Mutating a minibinder against 6-carboxy-5,6,7,8-tetrahydropterin synthase

The target was 6-carboxy-5,6,7,8-tetrahydropterin synthase from Planctomycetota.

Target sequence: MSVYEATVERSFRAGHALSLAGGGVEDPHEHTWYVTASFRSEGLQEPMGVVIDFIEADRALEAVAGGFDGTDLNASPAFAGVSPSAERVAERIAIELDRRLDAGGRLYCVTVTEAPGCRAAFYPARA

Starting binder sequence: MSYEEYLEEVLSDEELARHYELRIRSAERMFRRARRRGDEELAREYRERLRYLRRQYRRVLRRMQ

Computed backbone of the complex, before any changes:
Amino acid sequence: MSVYEATVERSFRAGHALSLAGGGVEDPHEHTWYVTASFRSEGLQEPMGVVIDFIEADRALEAVAGGFDGTDLNASPAFAGVSPSAERVAERIAIELDRRLDAGGRLYCVTVTEAPGCRAAFYPARA
Amino acid sequence: MSYEEYLEEVLSDEELARHYELRIRSAERMFRRARRRGDEELAREYRERLRYLRRQYRRVLRRMQ
């Protein structure tokens, strides 16, 4: 089965600190986070022949990334009671994209790059 | 150059009008969905988005006359 994939990318700066095994929390670090949202479909939307409208997908990702930009993730209600790991950040972004965008179940994954060569991905359950 | 500006350059007016029409229909669905869910901030965002898209659609239609 062949599929098409389309991708939009954005970045934001946000701080985070993870819980340590000994019960403490590491010192907070502010990072540039690179976010990729990938959409997949076996068919294309005509007349443009696209998986998803890049304009709308990009605007949705920009809005989600903008909500994190300049924040401390540990203080965010989105991560109340949990360490804001890259994996959880990817999951939260996917949830927000699903809310904001007319994706029709096409969101395949969200990938977050916390540092060069260090990325985490969340793959939403398909309906 | 933004992707939207690029499309303005490469699509015929007929293709561009159809593109805006589909975006308007999608935004209308999202506006109704946001209102049903009580997501007032998102509904306001889509109301503003619809004003923009309809303005662009009318601009293209006028150009096609």

All structures and effects on binding were computed, not measured.

1. The first candidate combined M30->V and R49->W. In the starting binder, M30 on helix 2 lay against target R100, L101 and D102, while R49 on helix 3 formed a salt bridge with target E56 and touched the like-charged R59. With both mutations applied, binding was predicted to strengthen, and this became the working design. V30 kept the same partners, W49 rested on target R59, and binder S26 moved its hydrogen bond from target D102 to E56. Relief of charge repulsion may have helped, but this candidate could not separate the two mutations.

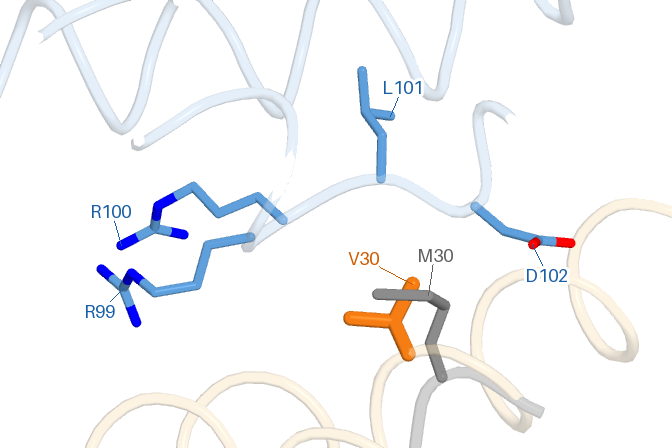
M30->V near target R99, R100, L101 and D102, with the old side chain gray, the new one orange and target residues blue. In every panel, a dashed line is a polar contact in that particular model; the description keeps to bonds found in a majority of the models.

2. L42->D replaced a helix 3 leucine that nestled against target R99 and R100. It probably left the binder holding the target far less tightly, and was dropped. The candidate could not be placed reliably on the target. Arginine has a hydrocarbon stem as well as a charged tip, and the leucine may have been covering those stems in a way aspartate could not.

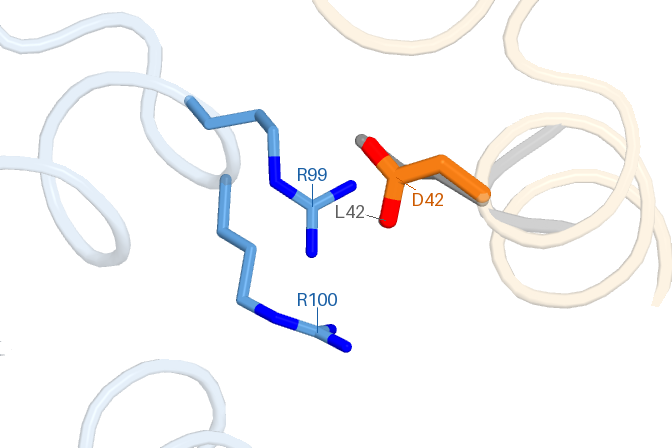
L42->D, laid onto the earlier design's pose, with target R99 and R100.

3. E45->D shortened a helix 3 side chain that formed salt bridges with target R59 and R100. The mutant was expected to bind more avidly than the working design, and replaced it. D45 made the same bridges, so the contacts did not explain the gain. A shorter side chain might lose less freedom of movement on binding.

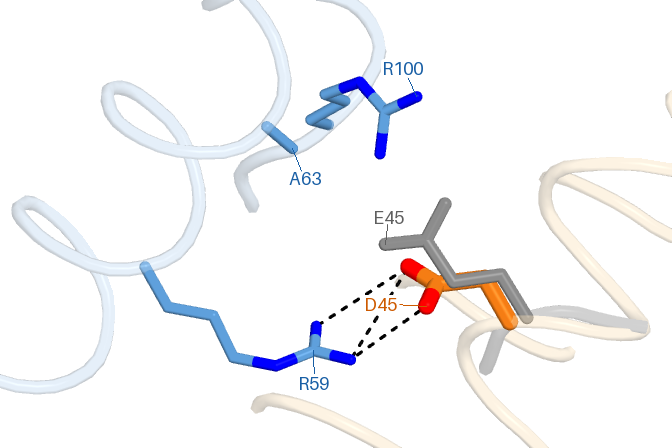
E45->D with target R59, A63 and R100.

4. R25->E reversed the charge of a helix 2 residue that had no lasting contact with the target. With this mutation, predicted binding stayed about the same, and R25 was retained. The glutamate found no steady partner either, which likely explained the indifference.

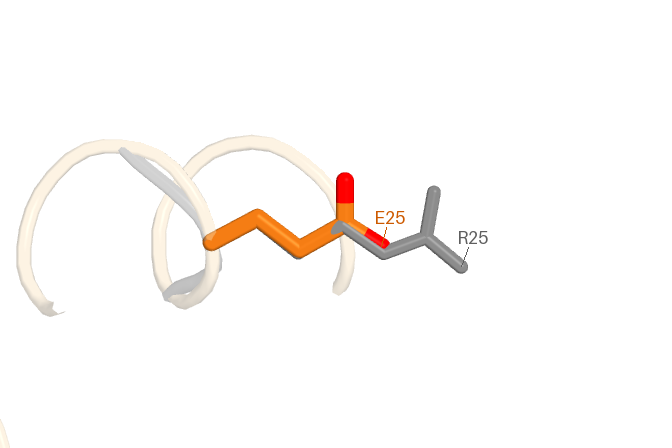
R25->E, with no target residue near enough to draw.

5. H19->V changed a helix 2 histidine that leaned on target M48. In the prediction, it left the binder gripping the target more tightly, and it was carried forward. V19 touched both P47 and M48 of the target. Binder L7, E15 and R23 gained packing against target M48, P47 and D53, respectively, while binder L22 lost touch with M48. A compact nonpolar side chain plausibly suited this hydrophobic stretch of loop better than a polar ring.

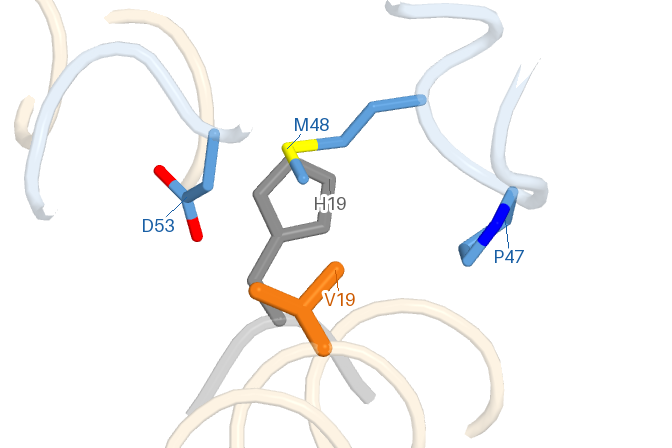
H19->V with target P47, M48 and D53.

6. E8->L and V30->M came together. Binder E8 on helix 1 had no regular target partner, and V30 sat against target R100, L101 and D102. The double mutant was expected to bind much as the working design did, and was not adopted. L8 stayed out of the interface and M30 met the same residues as valine, though nearby contacts shifted, with binder S26 losing its hydrogen bond to target E56. Position 30 seemed to accept either aliphatic side chain.

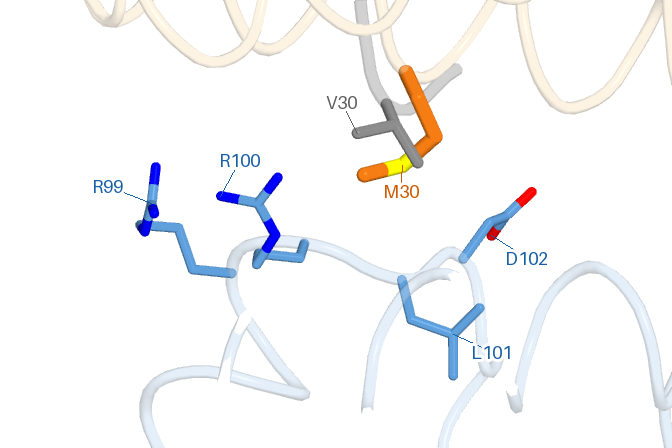
V30->M with target R99, R100, L101 and D102.

7. E15->I altered a helix 2 glutamate that touched target P47. When it was applied, modelled binding persisted essentially unchanged, so E15 stayed. Isoleucine also touched P47, while binder V19 lost that contact and binder E4 reached target I55. The contact at position 15 apparently did not depend on charge.

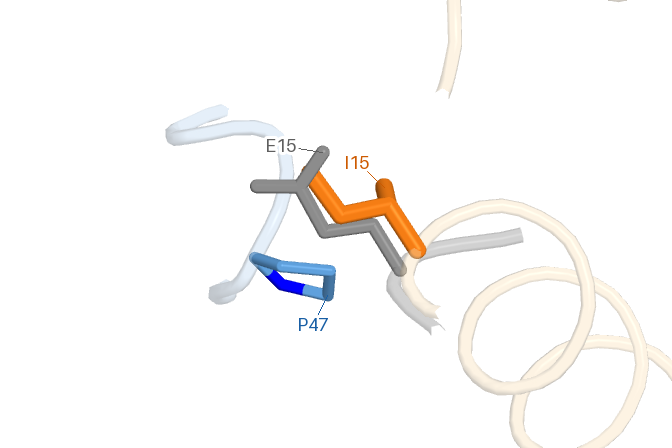
E15->I with target P47.

8. R35->L replaced a helix 2 arginine that made no sustained contact with the target. It probably left the binder attached about as tightly as before, and was not kept. Leucine did not engage the target either, suggesting that this position lay outside the binding surface.

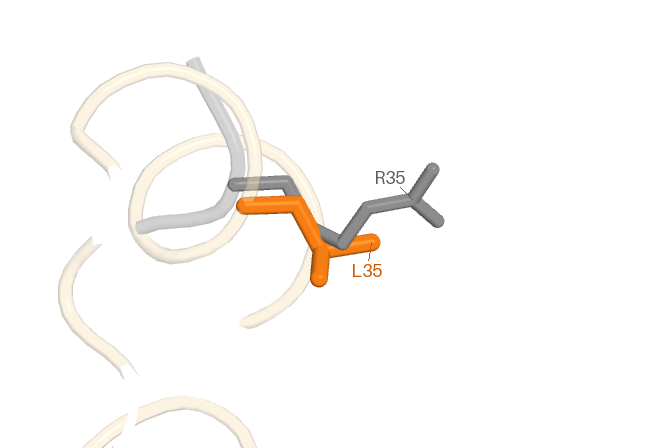
R35->L, with no target residue within drawing range.

9. W49->D exchanged the helix 3 tryptophan, by then resting on target I55 and R59, for a small acid. The mutant was predicted to bind far less avidly than the working design, and was discarded. D49 formed a salt bridge with target R59, but the ring's packing was gone and binder D45 lost its own bridge to R59. The binder had seemingly given up a broad contact surface merely to move a salt bridge from one residue to another.

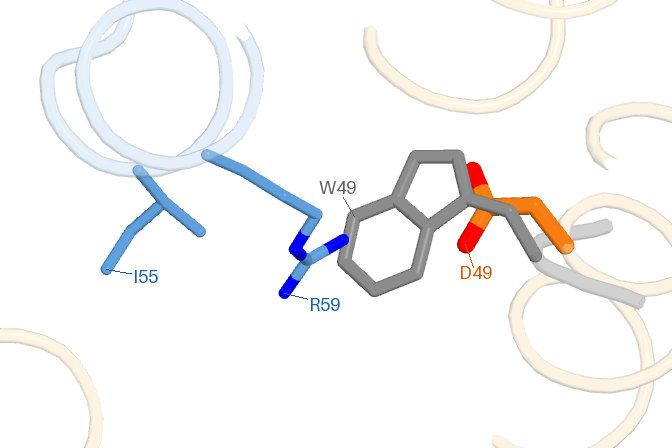
W49->D with target I55 and R59.

10. L22->A was paired with D39->N. Binder L22 on helix 2 touched target Q45, and D39, in the loop before helix 3, formed a salt bridge with target R99. With both applied, binding was expected to weaken, and neither was kept. A22 only grazed target P47 and E56, N39 had no steady partner, and binder E15 lost contact with target P47. Lost packing, lost charge or both could have been responsible.

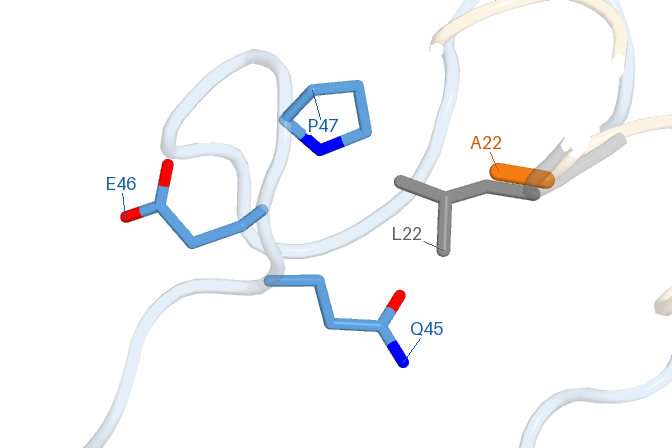
L22->A with target Q45, E46 and P47.

11. V30->Y put an aromatic ring where the binder's valine met target R100, L101 and D102. As modelled, it left the binder holding on much less tightly, so V30 remained. Y30 still touched L101 and D102 and hydrogen-bonded to the D102 backbone, but lost R100. Binder R23 also lost its packing against target D53 and E56. A site that took valine or flexible methionine may have been unable to fit a rigid ring without disturbing its surroundings.

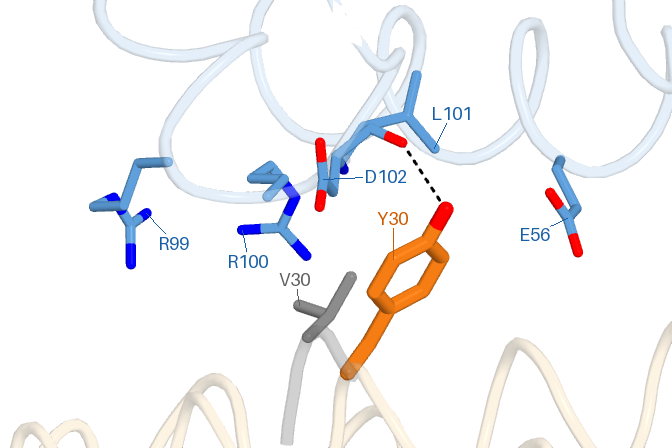
V30->Y with target E56, R99, R100, L101 and D102.

12. L42->K changed the binder leucine lying against target R99 and R100. The mutant was expected to bind much less avidly than the working design, and was set aside. K42 gained a salt bridge with target E96, but lost R99 and brought its positive charge close to R100. Binder D39 lost its bridge to target R99, which now had binder R37 nearby. Together with the aspartate result, this suggested that position 42 needed a nonpolar side chain rather than a charge of either sign.

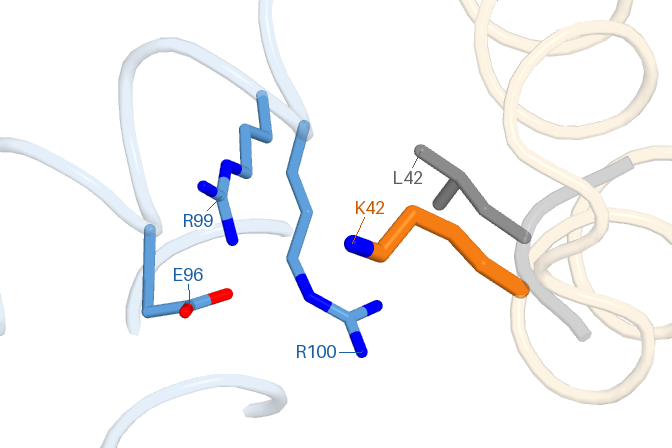
L42->K with target E96, R99 and R100.

13. R23->Y replaced a helix 2 arginine that stretched across target D53, I55 and E56 and formed a salt bridge with D53. When it was applied, computed binding weakened sharply, and the working design stood. Tyrosine still touched D53 and I55, but lost the bridge and E56. Binder L7 also came away from target M48, and binder E15 and V19 from target P47. Removing a positive charge beside the target's acids was probably part of the cost.

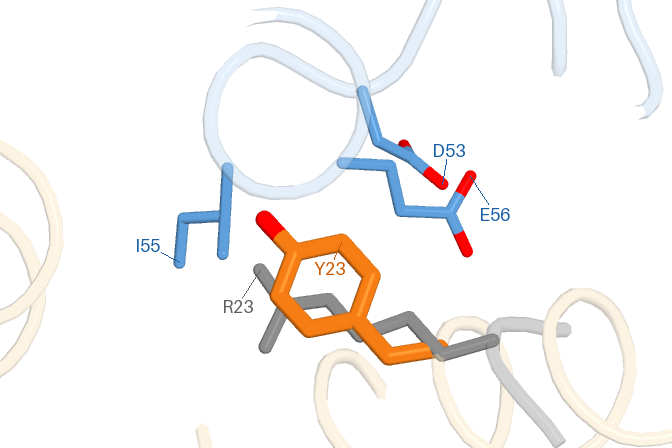
R23->Y with target D53, I55 and E56.

14. R23->K put lysine in place of the same arginine, with its contacts to target D53, I55 and E56. It probably left the binder far more loosely attached, and was rejected. K23 kept the salt bridge with D53 but no longer touched I55 or E56. Binder W49 gained a hydrogen bond to target E56 as binder S26 lost its own, and binder V30 lost target R100. Charge alone thus appeared insufficient, and arginine's reach and broad, flat tip likely mattered too.

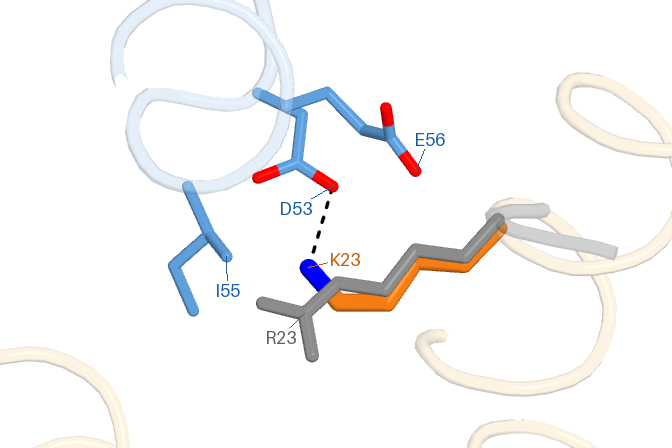
R23->K with target D53, I55 and E56.

15. R25->E and V30->M were combined on helix 2, where R25 had no steady partner and V30 touched target R100, L101 and D102. This mutant was predicted to bind about as well as the working design, which was retained. E25 remained unengaged, and M30 kept valine's partners. Restoring methionine had again made little difference, which hinted that R49->W drove the first candidate's gain, although it was never tried alone.

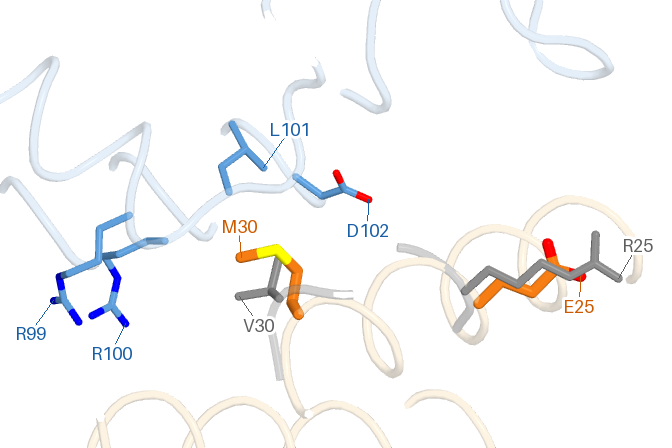
V30->M and R25->E with target R99, R100, L101 and D102.

16. Y3->F removed the hydroxyl from a helix 1 tyrosine that lay against target F54 and I55. With this mutation, binding was expected to remain about the same, and Y3 was kept. Phenylalanine held those contacts and also reached target M48. The ring, rather than the hydroxyl, presumably supplied the contact.

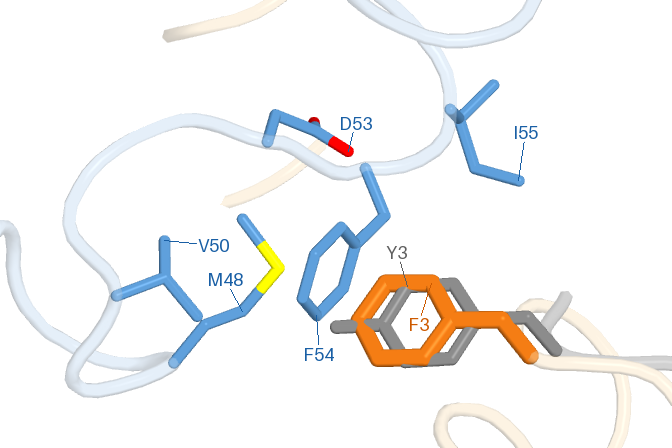
Y3->F with target M48, V50, D53, F54 and I55.

The best design overall was candidate 5, which carried H19->V, M30->V, E45->D and R49->W. It was predicted to bind far better than the starting binder, and its interface was modelled with confidence.

Final binder sequence: MSYEEYLEEVLSDEELARVYELRIRSAERVFRRARRRGDEELARDYREWLRYLRRQYRRVLRRMQ

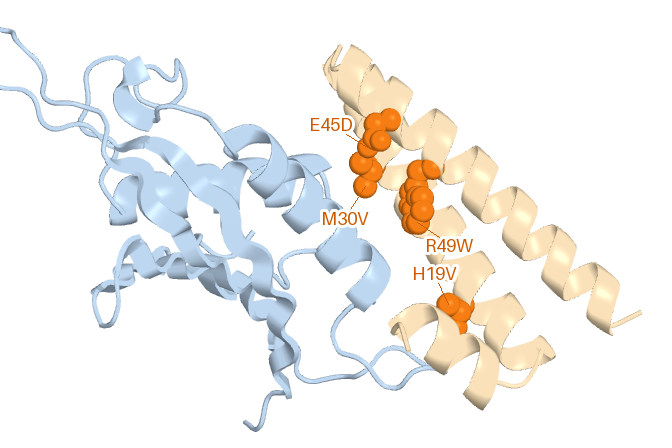
The final complex, with the target pale blue, the binder pale orange and side chains that differ from the start shown as orange spheres.

The predictions favored a binder that combined close packing with well-placed charges. The most sensitive binder positions were 23, 30, 42 and 49. Position 23 called for arginine across target D53, I55 and E56, and position 30 for valine or methionine against target R100, L101 and D102. Position 42 favored nonpolar leucine on target R99 and R100, and position 49 a broad tryptophan ring over target I55 and R59. Predicted binding also benefited from valine at binder position 19, beside target P47 and M48, and from aspartate at 45, bridging target R59 and R100. Binder L22 and D39 were best kept, though their roles were not separated, while the mutations tried at 3, 8, 15, 25 and 35 mattered little.

The predictions disfavored lysine or tyrosine at 23, a bulky ring at 30, either charge at 42 and a small acid at 49. At positions 30, 42 and 49, a new hydrogen bond or salt bridge did not make up for the contacts lost in forming it.